# Design review: an antibody Fv against the HicA toxin

The target is HicA, the toxin of a Bacteroidota toxin-antitoxin system.

Target sequence: MSTRHLRNISISQFESFLELALCQFKKNEKGHCQYTRADLNRPIVFQNHIDPIPEFIVKNLLRLFPYSKDDYFDILEGTKIVNRKSLKVFELINKKVSD

Starting Fv, with heavy (HC) and light (LC) chains each numbered sequentially: VH: QVQLQQSDAELVKPGASVKISCKASGYTSTSSIIHWVKQKPEQGLEWIGYIDRDTGYAKYNEKFKGKATLTADKSSSTAYMQLNSLTSEDSAVYFCKMGSSFYWGQGTTLTVSS VL: DIVMTQSQKFMSTSLGNRVSVTCKASQNILDYLAWFQQKPGQSPKTLIYSASDRQSGVPDRFTGSGSGTDFTLTINNVQSEDLAEYFCQQYFTESLTFGGGTKLEIK

Predicted starting complex, target first:
């Protein structure tokens, strides 16, 4: 399927994913970054000085989202777009399927 | 902490091209997405587009397609914006900014003068 | 495109006063709104994100409020260093748009 792996994910790449997934930055304090998204069960929290993010941490953070590994990379690469339909509804749209 | 360092001001003639750079330094806990913004004197801010410095993916404001080309050098964490076929309407201050961390570069003034 | 409107281009006030800068979005953007301060000859500085969350290092006399289409930046106890232009920006979509700005004068 894909040769894209969750190894060596930098903080900057993961924060790019969070931005494109319409997460809201909350704070960066006491060695931690925090983001939220209204449909997630808990905040997205990771240490702001451990770079790259350990693979098991990336996997655990991504489990908060209704996204596969391939969705993660498709969002980053712009082939899928996150569209917020309402307060708690986030739609994942395939960009490659255009008119 | 995080510092977005942009290349120096440019004075160029109509019809030329220019390439503006934006390099992140210092604190590394920020998004790899770099947005580019145009500000003309006495006018608001216009979004040009963004580039992901890690993947090379770029998205453009339709108004700037053909005018601006966004690229990145992953090894140096540097984003570039090339502006083509310059006219006086392109005279402005151009900012790079990081996405989720909301940091701004110092700006690059472009003056297109005959 | 989502149009961001700041109806007041200029505002005047005195030191110590309270002022409010307004911003209206052409569609519901929930709380995906940021406020920037820009002093003459400088790059913008972020004050508020998520409509009401203050950026680290920003004095608590700056507060943001509103959601949906109507947003307000309130500056309490205006100081001389608050002489600047204030912009709102939506980031509800990846195609960012900005308000036209409000210049604050201190008389």

All structures and binding outcomes here are computed predictions, not experimental measurements.

## 1. HC Tyr27→Phe / LC Asp31→Leu

In the starting design, HC Tyr27 hydrogen-bonds to target Asn48, while LC Asp31 bonds to target Gln24 through both backbone and side chain. The double mutant is predicted to bind worse, so the starting design remains the parent. No reliable pose emerges. Both mutations remove hydrogen-bonding groups, a plausible cost, but their effects cannot be separated.

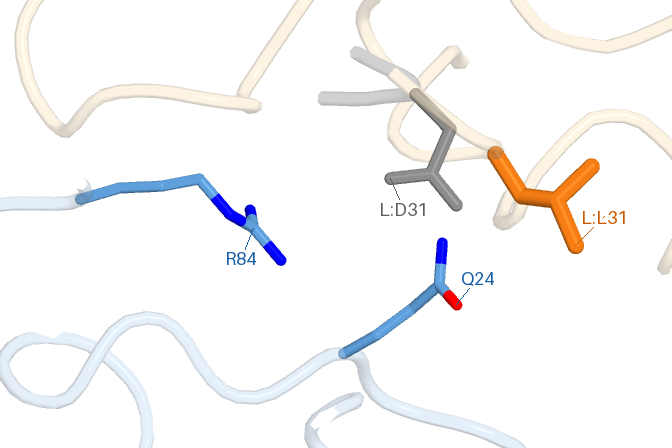
LC Asp31→Leu, with the old side chain gray, the new one orange, and target Gln24 and Arg84 blue. Only one of the repeated predictions is pictured each time, with dashes for its possible hydrogen bonds; the discussion ignores those that don't recur across predictions.

## 2. LC Tyr32→Phe

LC Tyr32 lies against target Leu22, Gln24 and Arg84, hydrogen-bonding to Arg84 and the Leu22 backbone. Predicted affinity falls with phenylalanine, and the complex cannot be modelled with confidence. Since only the hydroxyl is removed, its bonds probably help seat the ring.

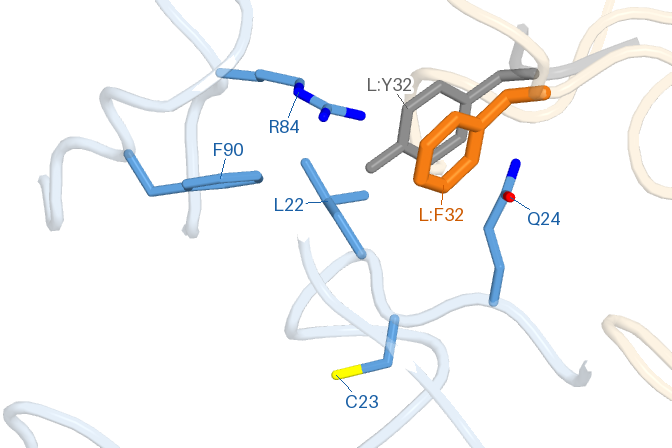
LC Tyr32→Phe among target Leu22, Gln24 and Arg84.

## 3. HC Ile33→Phe

HC Ile33, in CDR-H1, rests on the target helix at Ser16, Glu19 and Leu20, and its backbone bonds to Ser16. The mutation is predicted to be severely damaging. The pose is uncertain, but an aromatic ring may be too bulky this close to the helix.

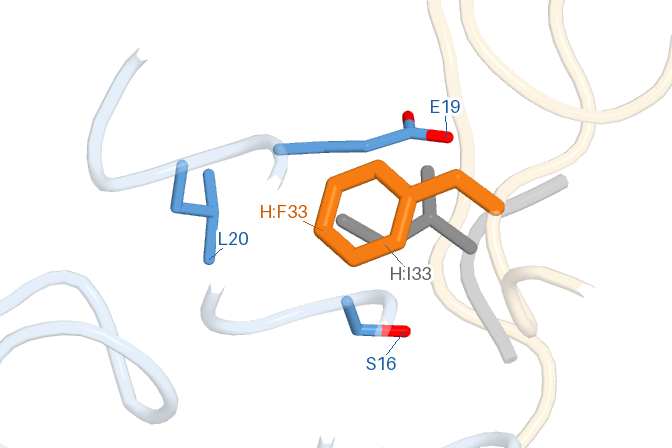
HC Ile33→Phe beside target Ser16, Glu19 and Leu20.

## 4. LC Tyr32→His / LC Ser50→Leu

Both residues meet target Gln24: LC Ser50 hydrogen-bonds to it, and LC Tyr32 covers it while linking target Leu22 and Arg84. The modelled interface deteriorates, with no dependable placement of the Fv. Disturbed polar contacts around Gln24 are a likely cause, though neither mutation can be blamed alone.

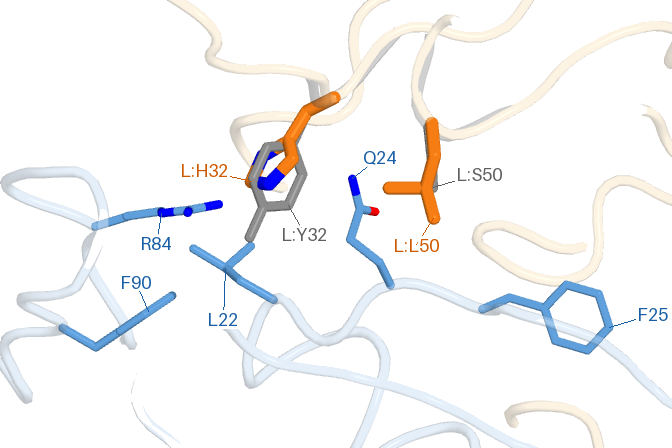
LC Tyr32→His / LC Ser50→Leu overlaid on the parent's pose, near target Leu22, Gln24 and Arg84.

## 5. LC Asp53→Glu

LC Asp53, in CDR-L2, only grazes target Phe25 and Lys26. Glutamate is predicted to be tolerated, without benefit, and the parent stays. The longer side chain forms a salt bridge with target Lys26, whose value may be offset by the cost of desolvating and ordering flexible charged groups.

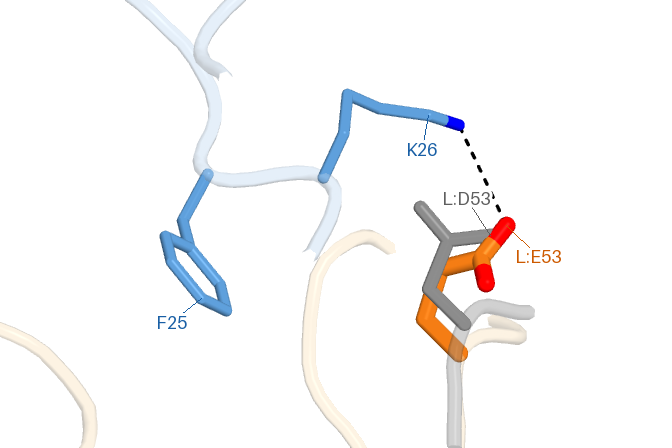
LC Asp53→Glu next to target Phe25 and Lys26.

## 6. LC Leu30→Ala

LC Leu30, in CDR-L1, leans on target Arg84. Predicted affinity rises, and this mutant becomes the parent. Alanine makes only glancing contact with target Arg84 and Leu87. No new bond explains the gain; perhaps a smaller side chain leaves the arginine more room.

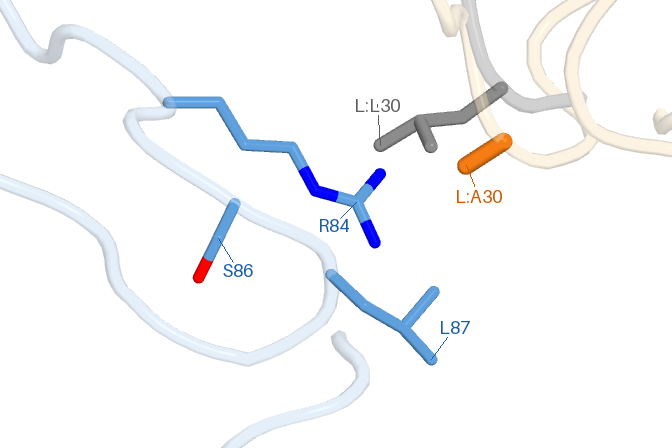
LC Leu30→Ala with target Arg84, Ser86 and Leu87.

## 7. LC Phe92→Ala

LC Phe92 contacts target Arg84 from CDR-L3. With alanine the modelled interface improves, and the mutation is carried forward alongside LC Ala30.

LC Ala92 merely brushes target Leu22, but contacts shift elsewhere. LC Asn28 gains backbone and side-chain hydrogen bonds to target Arg84, and HC Ser29 bonds to target Glu15. Bonds are lost from LC Tyr32 to target Arg84, HC Tyr27 to target Asn48, and the HC Ser31 backbone to target Glu15. Removing the ring may let the arginine settle against a better partner.

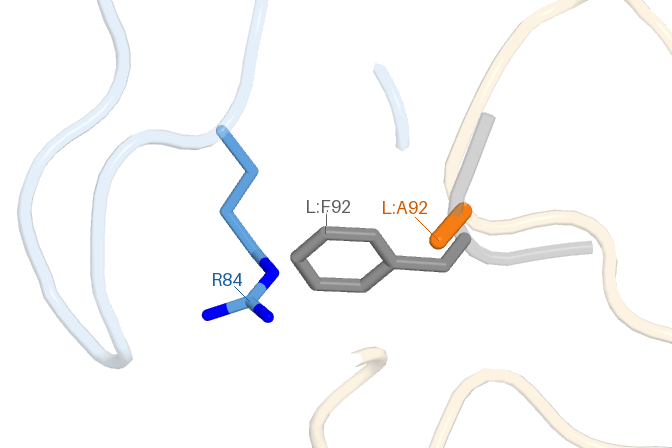
LC Phe92→Ala beside target Arg84.

## 8. LC Asp53→Asn

In the current parent, LC Asp53 forms a salt bridge with target Lys26. Predicted affinity is essentially unchanged by asparagine, which is not kept. The bridge gives way to faint contact with target Phe25 and Lys26, LC Glu94 meets target Leu20, and HC Ser29 loses its bond to target Glu15. As with glutamate, the bridge seems to matter little.

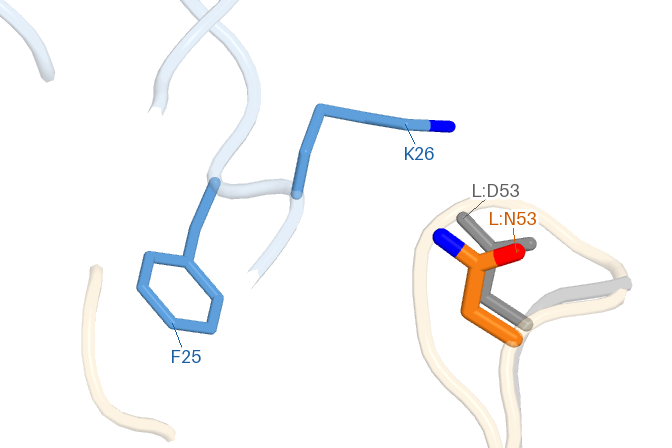
LC Asp53→Asn next to target Phe25 and Lys26.

## 9. LC Ala30→Asn

LC Ala30 now sits against target Arg84. The asparagine mutant is predicted to bind far worse and yields no trustworthy pose. A larger, polar side chain may crowd the arginine or lose hydration without compensation.

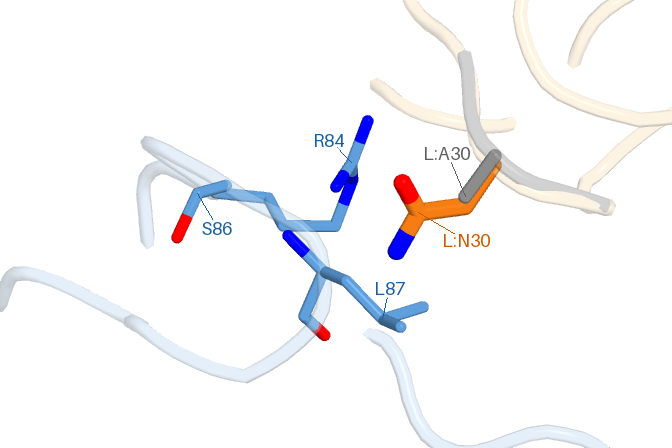
LC Ala30→Asn overlaid on the parent's pose, with target Arg84, Ser86 and Leu87.

## 10. HC Ile33→Ala

The parent's HC Ile33 covers target Ser16, Glu19 and Leu20. Predicted affinity falls sharply on shortening it. Alanine makes a backbone hydrogen bond to target Ser16 but supplies none of the packing. Together with the phenylalanine result, this suggests a space that needs filling but not overfilling.

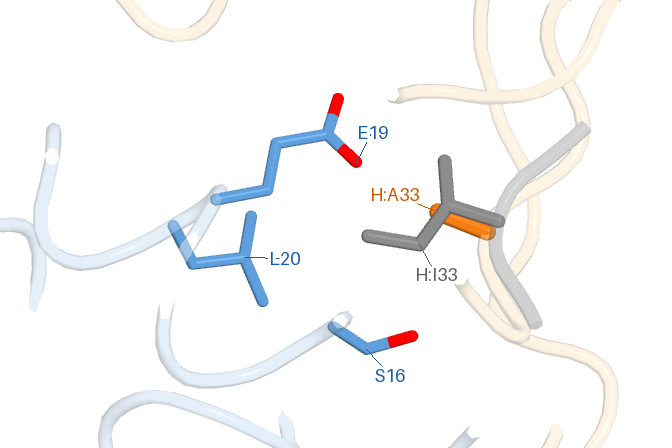
HC Ile33→Ala facing target Ser16, Glu19 and Leu20.

## 11. LC Tyr32→Arg

LC Tyr32 still bonds to the target Leu22 backbone and contacts target Leu22, Gln24 and Arg84. The modelled interface deteriorates greatly. Arginine keeps the backbone bond but places a positive charge beside target Arg84, which loses its bonds to LC Asn28 and pairs with LC Asp31. Repulsion and lost ring packing probably both contribute.

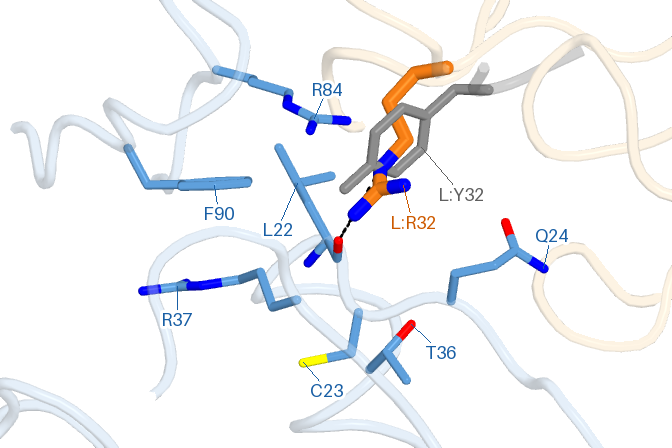
LC Tyr32→Arg among target Leu22, Gln24, Arg37 and Arg84.

## 12. HC His35→Leu

HC His35 hydrogen-bonds to Glu19 on the target helix. Leucine is predicted to be highly damaging. It scarcely reaches the glutamate, and LC Asn28 also loses its hold on target Arg84. The carboxylate likely needs a polar partner here, which a hydrocarbon cannot provide.

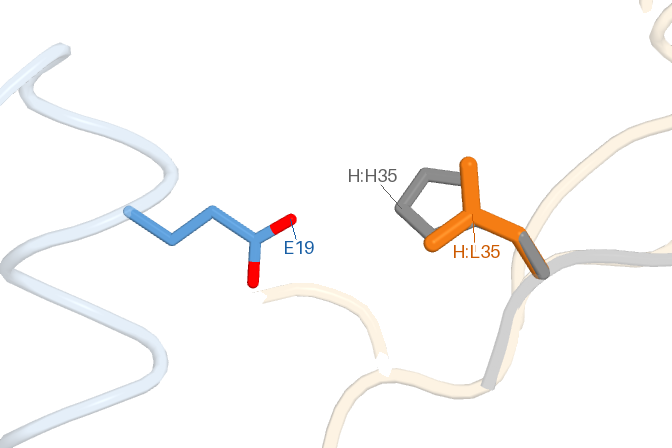
HC His35→Leu beside target Glu19.

## 13. LC Tyr32→Val

This mutation replaces the ring spanning target Leu22, Gln24 and Arg84 with a short branched group. The mutant is predicted to bind worse. Valine retains only the contact with target Gln24, and HC contacts around target Ser12 rearrange. It apparently lacks both the reach and the hydroxyl that suit tyrosine to this site.

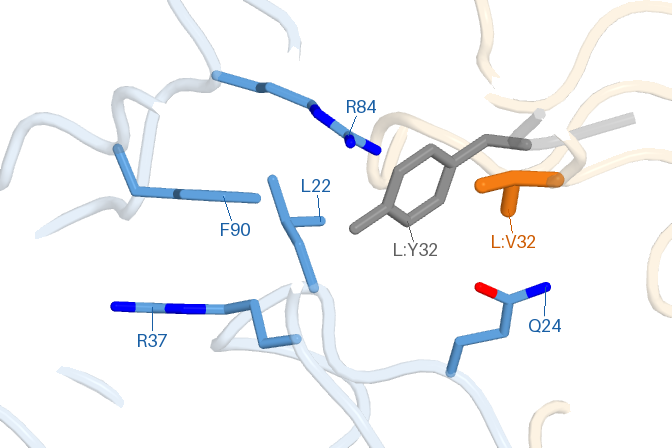
LC Tyr32→Val with target Leu22, Gln24 and Arg84.

## 14. HC Ile33→Tyr / HC Tyr50→Phe

HC Ile33 and HC Tyr50, the latter in CDR-H2, both touch target Leu20, and the isoleucine also meets target Ser16 and Glu19. Predicted affinity falls steeply, and the binding geometry is unresolved. Crowding at HC position 33 would match the earlier phenylalanine result, but the effect of HC Tyr50→Phe is not isolated.

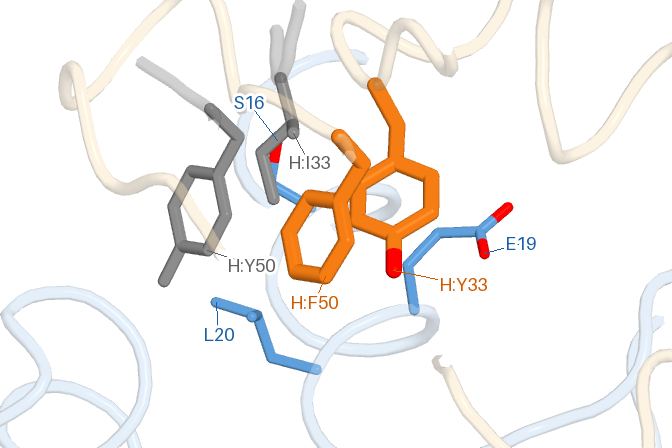
HC Ile33→Tyr / HC Tyr50→Phe near target Ser16, Glu19 and Leu20.

## 15. LC Ala30→Glu

Here an acid replaces the methyl group resting on target Arg84. The mutant is predicted to bind much worse, even though glutamate forms a salt bridge with that arginine and contacts target Leu87. Elsewhere, HC Ser32 loses its backbone bond and packing with target Ser12, and HC Ser29 its bond to target Glu15. Accommodating the glutamate may pull CDR-H1 away from the helix.

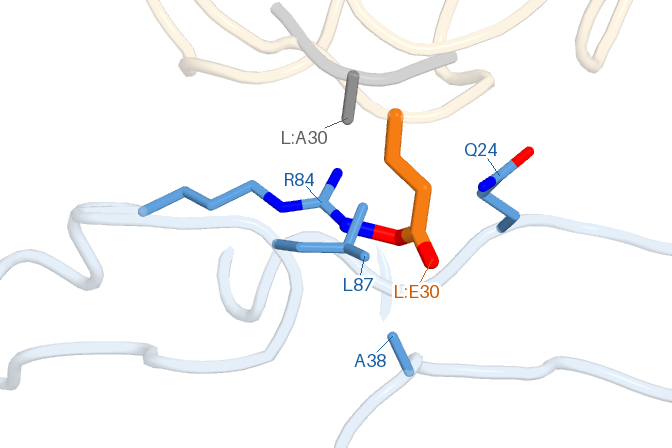
LC Ala30→Glu with target Gln24, Arg84 and Leu87.

## 16. HC Ser29→Asn

HC Ser29, in CDR-H1, hydrogen-bonds to target Glu15. Predicted affinity holds about level, and the parent is retained. Asparagine instead touches target Ile11 and bonds to the target Asn48 backbone. LC Glu94 gains contact with target Ile81, while HC Ser32 loses packing against target Ser12. These exchanges appear to cancel.

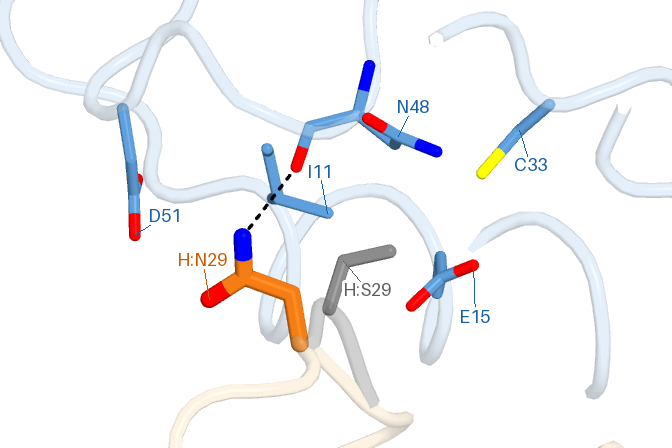
HC Ser29→Asn among target Ile11, Glu15 and Asn48.

## 17. HC Ser31→Met

HC Ser31 lies against target Glu15 and hydrogen-bonds to target Ser16 and Glu19. With methionine, the modelled interface deteriorates severely. The new side chain touches both glutamates but makes neither bond, and HC Ser29 and Thr30 lose their bonds to target Glu15. Nonpolar bulk seems a poor substitute for a small hydroxyl on this polar face.

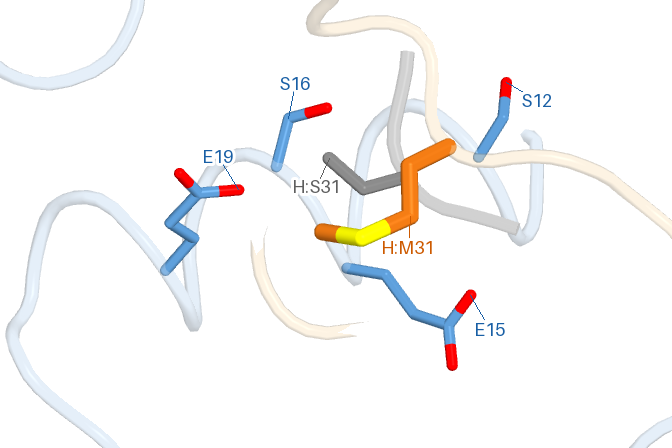
HC Ser31→Met facing target Ser12, Glu15, Ser16 and Glu19.

## 18. HC Ser100→Asn / LC Glu94→Gln

HC Ser100, in CDR-H3, bonds through its backbone to target Glu19, while LC Glu94, in CDR-L3, just skims target Leu20 and Ile81. The pair is predicted to be advantageous, and both mutations are kept.

HC Asn100 packs against target Glu19 in place of the backbone bond. LC Gln94 contacts target Leu20 and hydrogen-bonds to its backbone, while HC Ser29 loses its bond to target Glu15. An amide can donate a hydrogen bond where a carboxylate cannot, which may help, but neither mutation is tested alone.

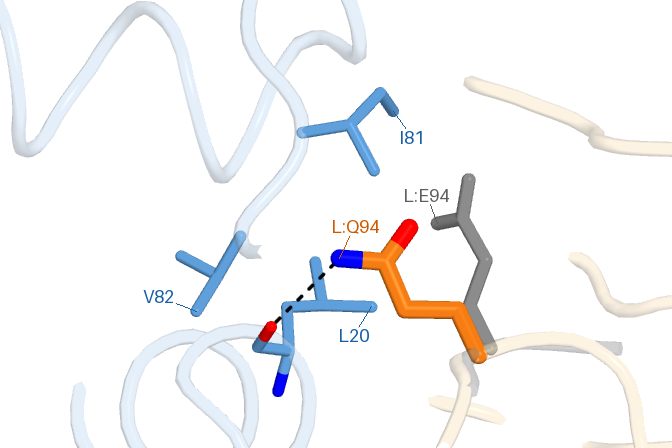
LC Glu94→Gln with target Leu20, Ile81 and Val82.

## The resulting design

The best design carries HC Ser100→Asn / LC Leu30→Ala / LC Phe92→Ala / LC Glu94→Gln. It is predicted to bind far better than the starting Fv, and its interface is modelled with confidence.

Final sequence: VH: QVQLQQSDAELVKPGASVKISCKASGYTSTSSIIHWVKQKPEQGLEWIGYIDRDTGYAKYNEKFKGKATLTADKSSSTAYMQLNSLTSEDSAVYFCKMGNSFYWGQGTTLTVSS VL: DIVMTQSQKFMSTSLGNRVSVTCKASQNIADYLAWFQQKPGQSPKTLIYSASDRQSGVPDRFTGSGSGTDFTLTINNVQSEDLAEYFCQQYATQSLTFGGGTKLEIK

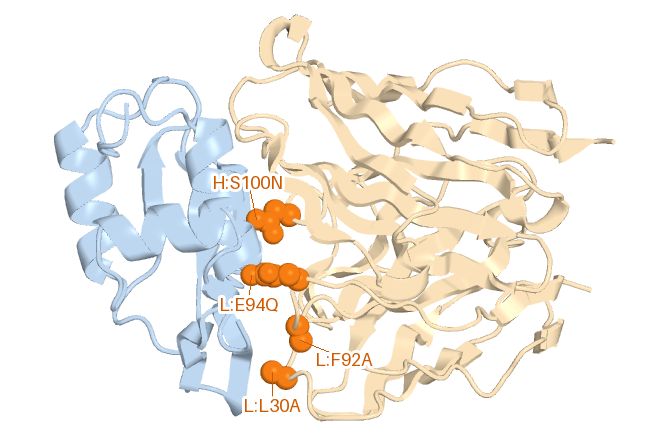
The whole final complex, with the target pale blue, the binder pale orange and side chains that differ from the start as orange spheres.

## What HicA wants from a binder

Along the target helix from Ser12 to Leu20, the predictions favor a closely fitted CDR-H1: a small hydroxyl at HC Ser31, a medium aliphatic side chain at HC Ile33, and a hydrogen-bonding partner for target Glu19 at HC His35. HC Thr30 and Ser32 add hydrogen bonds, though neither is varied. The amides HC Asn100 and LC Gln94 are favored as a pair.

Around target Leu22, Gln24 and Arg84, they favor both the ring and the hydroxyl of LC Tyr32, with LC Asp31, Ser50 and Tyr91 supplying bonds to Gln24. Alanine is preferred at LC positions 30 and 92, probably leaving target Arg84 room to engage LC Asn28. HC position 29 and LC position 53 tolerate the polar alternatives tried.

The predictions argue against aromatic or very small residues at HC 33, hydrophobic replacements at HC 31 and 35, positive charge at LC 32, and larger polar residues at LC 30. A new salt bridge is not by itself a reason to keep a mutation: those introduced toward target Lys26 and Arg84 bring no predicted gain.